Mutations in a minibinder against a DUF1748-domain-containing protein

The binder covered a largely helical surface of a DUF1748-domain-containing protein from Ascomycota. This surface was mostly aliphatic, with a few charged side chains toward one end and two aromatic rings alongside. The starting design, an 89-residue minibinder, met it with its second and third helices. All structures and binding outcomes described here were computed, and none was measured.

Target sequence: MSFGKIVHISFDLILVSSVLAGIRRSTGLTIKTNMFDKDTEMFIDKYLSLGNWVMDQSIAFMTTSKYFERRRI

Starting binder sequence: HIIPEIEATQEGVEESLEEAEAIADSPASKGTVANLKSIAKRHRSYVEEAKEEGEGPENMFELKLLLFNGMMLYPAIEALKAAVKLKNN

A model of the two together, with the target as the first chain:
């Protein structure tokens, strides 16, 4: 077992979850979780919540940073 | 038993990513494709290591983690492709 490999895969999972959160926020598209058993559905829902949490923390940090500004498109 | 599933998942990821790369037409979608492509390349490297090492009790957790990463990577790419296609229609 390689500790470094597990760390890299874990970061990659967080990035994938964040990509999914971004797509949901921009288009409303997300994974259909009702096609799995209840345990898998709960785990995937918690995994998707992680990506939303990361996005919210990133936004909060950027909102308080002097290096970022809000723009209207 | 798990390694063939991991390989099949990786193959699906790579095929889907090629299509996503071909249709990405905005800086945002191109940037997301690049990020997912980097993850997929790292994942392929780990899959090849797993095929050389084989299944064993000492690496089973690592193999399950690889499988889950591919299982989430694939729908992320499919969602990106769907989002790009919605914009183009």

Each mutant was compared with the parent sequence, meaning the best design at that point. All mutations were in the binder.

1. With P75M, predicted binding went up. Binder Pro75, in helix 3, had rested against target Ile31, and methionine kept the same partner, while binder Arg42 lost contact with target His8. Replacing proline may have steadied the helix while supplying a flexible nonpolar side chain. The mutation was carried forward.

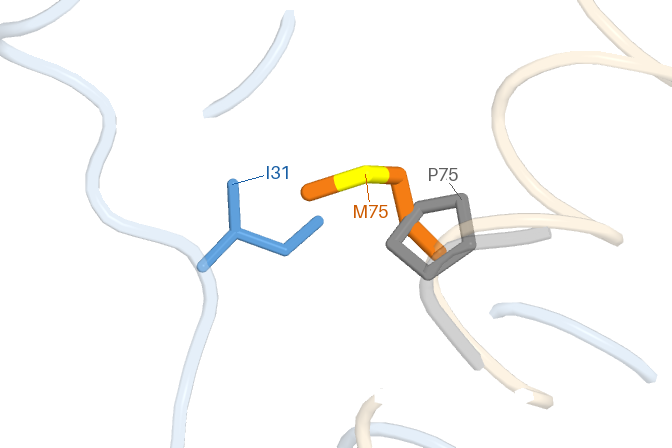
P75M beside target Ile31, with the old side chain in gray, the new one in orange and the target residue in blue. Here and below, any dashes link polar atoms that lie close in one sampled model; the text goes by what most predictions agree on, which may be fewer bonds.

2. The pair N35W and F68V merited a look because it severely impaired predicted binding. Binder Asn35, in helix 2, had only grazed target Leu15 and Val19, whereas Phe68, in helix 3, had nestled among target Leu13, Phe43 and Tyr47. The mutant could not be placed reliably on the target and was discarded. Valine may have been too small for that hydrophobic patch, but the bulky tryptophan could also have contributed.

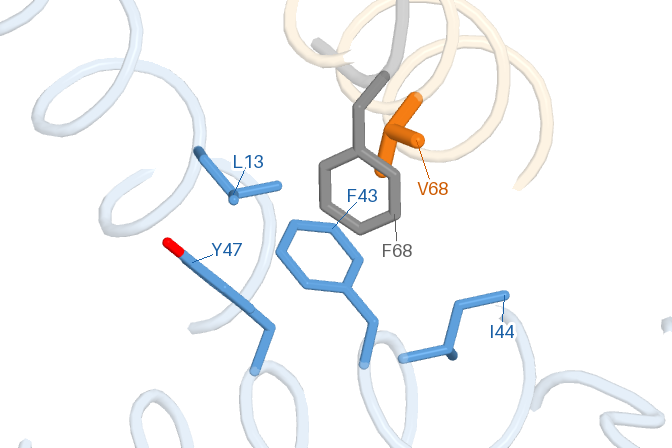
F68V with target Leu13, Phe43, Ile44 and Tyr47.

3. In silico, I39K lowered affinity sharply. Binder Ile39, in helix 2, had lain against target Asp12, Leu15 and Val16, and no dependable binding arrangement emerged with lysine. Burying a charge beside two nonpolar residues probably cost more than the nearby aspartate could repay. Isoleucine was retained.

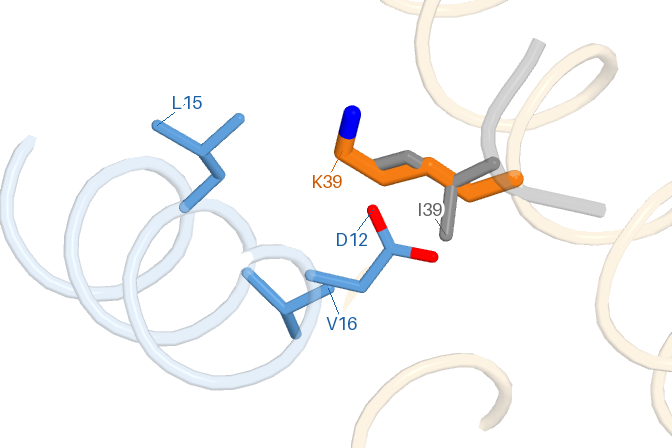
I39K with target Asp12, Leu15 and Val16.

4. Next, Y46H was examined. Modelled binding was essentially unaffected. Binder Tyr46, in helix 2, had touched target Lys5, His8 and Ile9 and hydrogen-bonded to His8; histidine kept only the Ile9 contact. New contacts of binder Leu65 with target Ile6 and binder Leu73 with target Val16 may have compensated. The parent sequence stood.

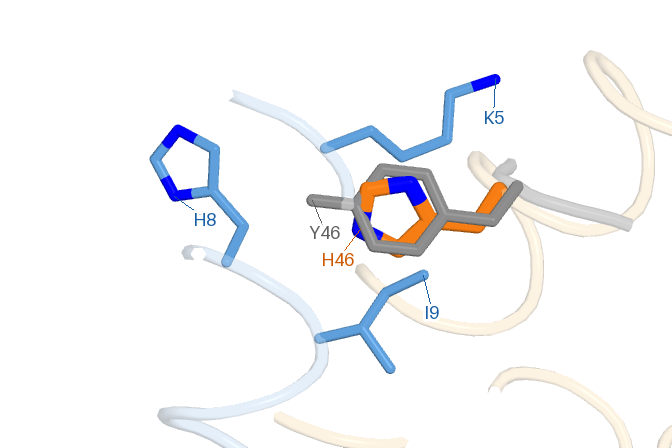
Y46H with target Lys5, His8 and Ile9.

5. With M72Y, predicted binding went down steeply. Binder Met72, in helix 3, had leaned on target Tyr47, and the mutant gave no trustworthy complex. A rigid ring with a polar hydroxyl may not have fitted where the pliable methionine did. The mutation was dropped.

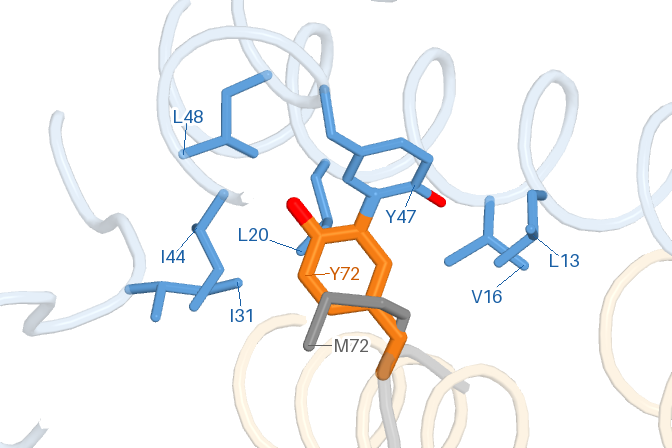
M72Y among target residues including Leu20, Ile44 and Tyr47.

6. The combination of N69H and L80A, both in helix 3, was of interest because it improved predicted binding. Binder His69 kept the asparagine's contacts with target Ile9 and Leu13 and also reached Asp12, a plausible partner for a polar ring. Binder residue 80 only brushed target Ile23 before and after. Binder Tyr46 gained a hydrogen bond to target Asp12 and lost contact with Lys5, while binder Leu73 met target Val16. The benefit could not be assigned to either mutation alone, and both entered the parent sequence.

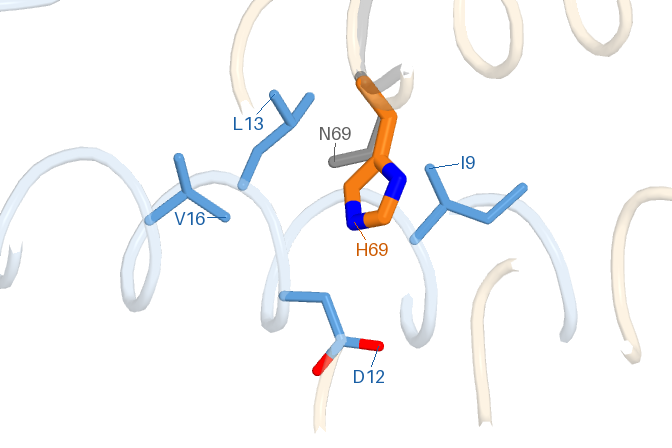
N69H with target Ile9, Asp12, Leu13 and Val16.

7. Y46G was computed to lower affinity. Binder Tyr46 had covered target His8 and Ile9 and hydrogen-bonded to Asp12, whereas glycine made no lasting contact. Removing the side chain probably left this patch uncovered, and glycine may also have loosened helix 2. Tyrosine was kept.

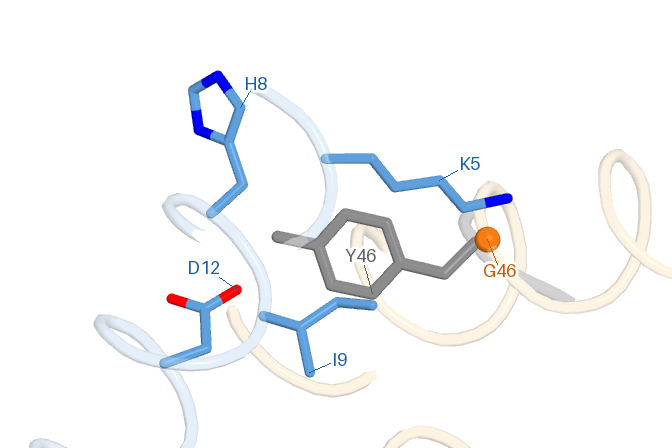
Y46G with target Lys5, His8, Ile9 and Asp12.

8. When H69A was examined, modelled binding was diminished. Alanine still touched target Leu13 but no longer reached Ile9 or Asp12. Target Asp12 also lost its packing with binder Arg42 and its hydrogen bond from binder Tyr46. Target Lys5 regained contact with that tyrosine but lost a salt bridge to binder Glu53. Histidine therefore appeared to support the surrounding polar contacts, and it was retained.

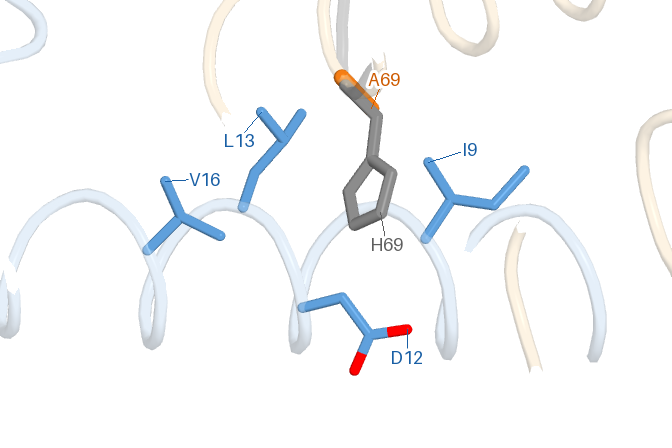
H69A with target Ile9, Asp12, Leu13 and Val16.

9. With H69L and A79L together, predicted binding went down. Binder Leu69 touched the same target residues as histidine had. Farther along helix 3, Leu79 added target Leu29 and Thr30 to the alanine's contact with Ile23, while binder Leu73 lost target Val16. A nonpolar group beside target Asp12, or crowding at binder position 79, could have been responsible. Neither mutation was kept.

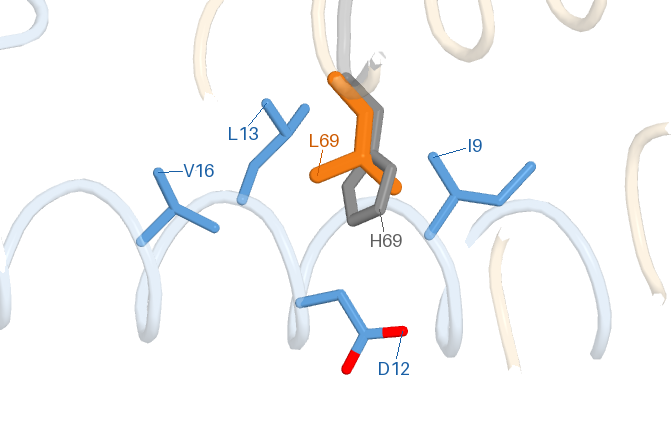
H69L with target Ile9, Asp12, Leu13 and Val16.

10. The helix 3 pair L65F and L73H deserved attention because it impaired predicted binding. Binder Phe65 kept the leucine's contacts with target Ile6, Ile9 and Leu13 and added Ser10, but binder His73 scarcely reached target Val16, which leucine had engaged. Binder Tyr46 exchanged target His8 for Lys5 and lost its hydrogen bond to Asp12, and binder Arg42 stopped packing against that aspartate. Extra bulk at position 65 or polarity at 73 may have shifted the fit, and the mutant was set aside.

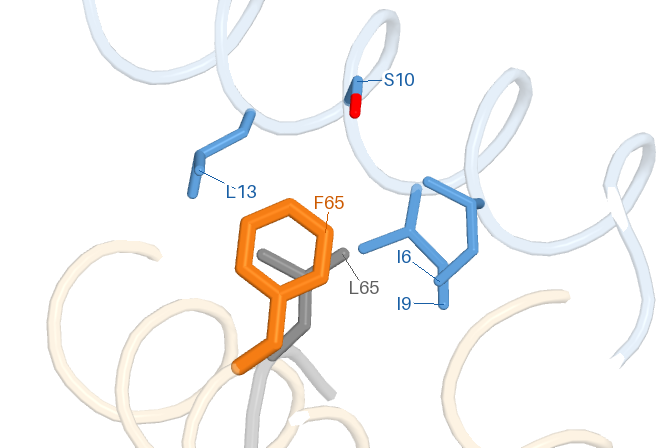
L65F with target Ile6, Ile9, Ser10 and Leu13.

11. In silico, Y46R left affinity about the same. Arginine preserved the contacts with target His8 and Ile9 and replaced the hydrogen bond to Asp12 with a salt bridge. Any benefit may have been offset by lost packing of binder Arg42 against target Asp12 and binder Leu73 against target Val16. The parent sequence was unchanged.

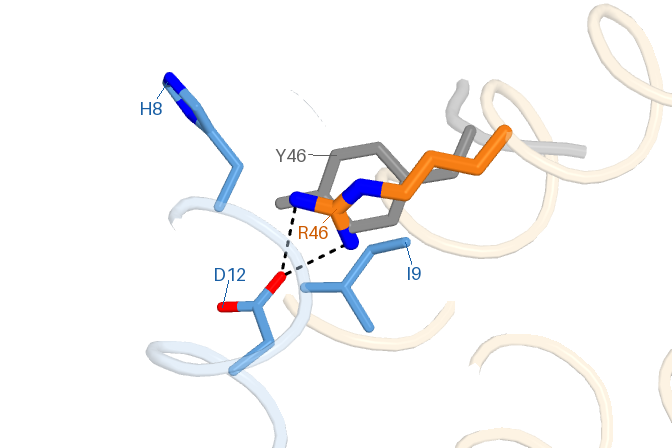
Y46R with target His8, Ile9 and Asp12.

12. E62F and L73V, both in helix 3, were examined together. Computed binding was diminished. Binder Glu62 had only skimmed target Ser2, whereas phenylalanine lay against Lys5 and Ile9; the shortened binder residue 73 nearly lost target Val16. Binder Tyr46 lost target His8 and its hydrogen bond to Asp12, and binder Arg42 no longer packed against that aspartate. These losses may have outweighed the new packing, and neither mutation was adopted.

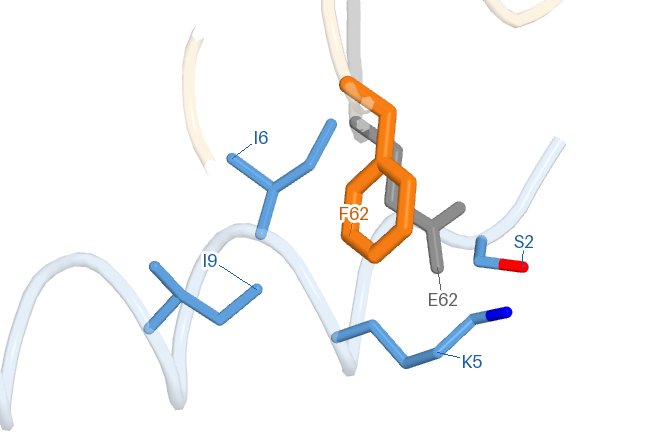
E62F with target Ser2, Lys5, Ile6 and Ile9.

13. With N35L, predicted binding went up. Leucine, like asparagine, made only glancing contact with target Val19, and binder Leu73 lost target Val16, so the contacts did not explain the gain. Leucine's greater preference for helices may have stabilized helix 2. The mutation joined the parent sequence.

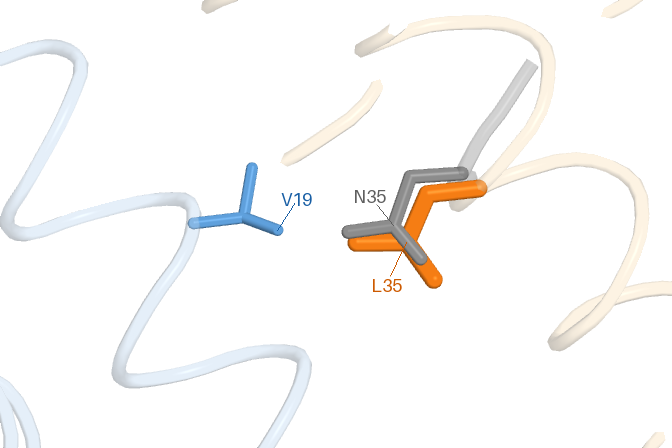
N35L with target Val19.

14. The pair L36D and A76I was worth a look because it greatly impaired predicted binding. Binder Leu36, in helix 2, had sat against target Val19, and binder Ala76, in helix 3, against target Leu20. The mutant's position on the target was uncertain. A carboxylate facing a nonpolar surface, a branched side chain in a tight space, or both could have caused the loss. The mutant was discarded.

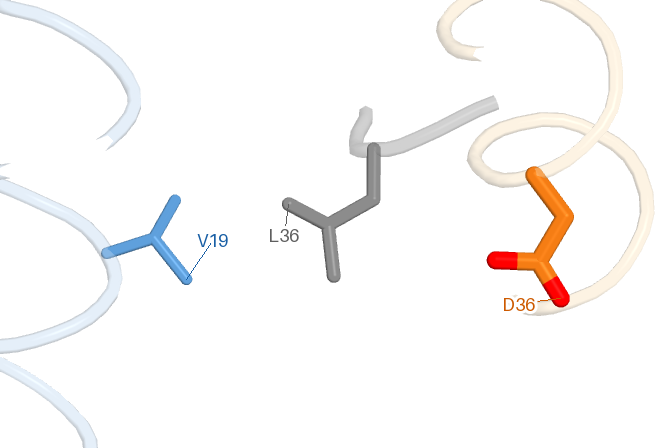
L36D, laid onto the pose of the parent sequence, with target Val19.

15. S16A was predicted to make little difference to affinity. Neither serine nor alanine at this helix 1 position touched the target consistently, which probably explained the result. Serine remained.

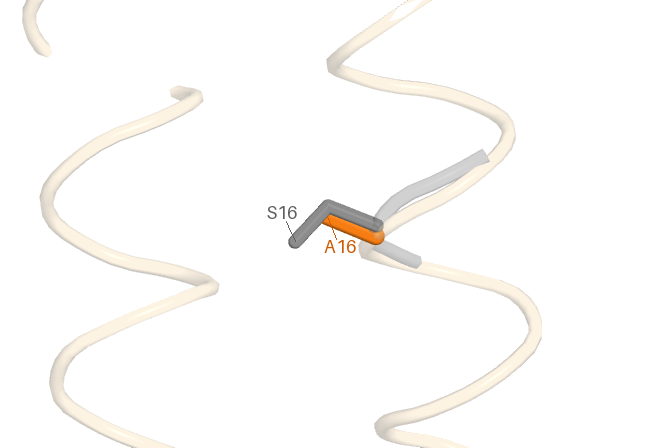
S16A, with no target residue near enough to be drawn.

16. Here L86V was examined. Modelled binding was largely unaffected. Binder Leu86, near the end of helix 3, had lightly touched target Thr27 and Leu29, and valine brushed only Leu29. The position seemed peripheral, and the mutation was not kept.

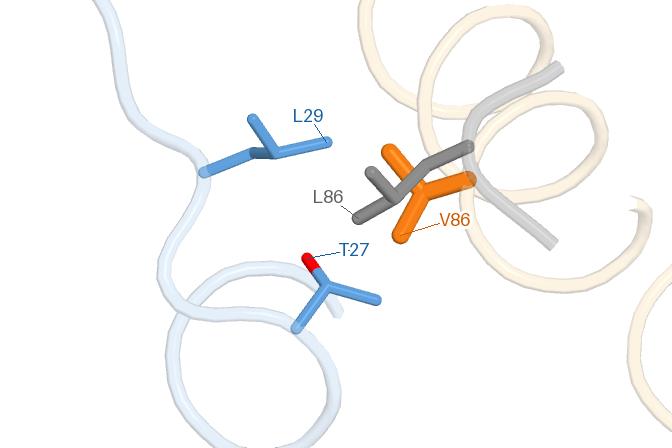
L86V with target Thr27 and Leu29.

The best design overall carried N35L, N69H, P75M and L80A. It was predicted to bind far better than the starting design, and its interface was modelled with confidence.

Final binder sequence: HIIPEIEATQEGVEESLEEAEAIADSPASKGTVALLKSIAKRHRSYVEEAKEEGEGPENMFELKLLLFHGMMLYMAIEAAKAAVKLKNN

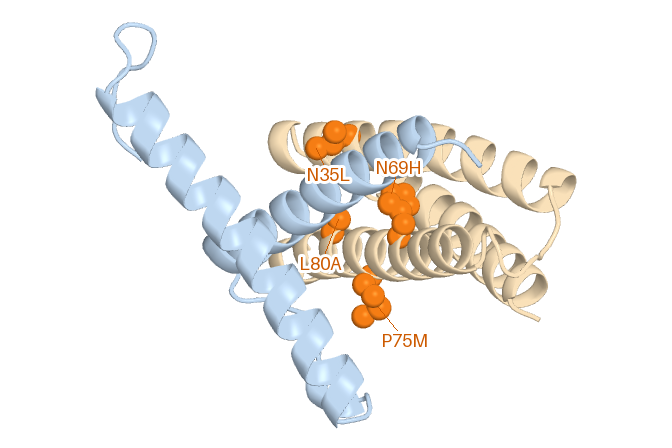
The whole final complex, with the target in pale blue, the binder in pale orange and the side chains that differ from the start as orange spheres.

Against this target, the predictions favored a closely fitted nonpolar face. On binder helix 2, Leu36 met target Val19, and Ile39 met target Leu15 and Val16. On binder helix 3, Phe61 and Leu65 covered target Ile6, Ile9 and Leu13, while the binder's aromatic Phe68 and flexible Met72 engaged target Phe43, Ile44 and Tyr47. Methionine was preferred to proline at binder position 75 and leucine to asparagine at 35, while the small Ala76 and Ala79 remained opposite target Leu20 and Ile23.

Around target Asp12, the predictions favored side chains able both to pack and to hydrogen-bond: histidine at binder position 69 and tyrosine or arginine at 46. Salt bridges joined binder Arg42 to target Asp12, and binder Glu49, Glu53 and Glu62 to target Lys5. The predictions argued against lysine at binder position 39, tyrosine at 72 and very small side chains at 46 or 69. A charge at 36, smaller or polar residues at 73, a smaller one at 68, and extra bulk at 62, 65, 76 or 79 also looked unfavorable, although that evidence came only from double mutants.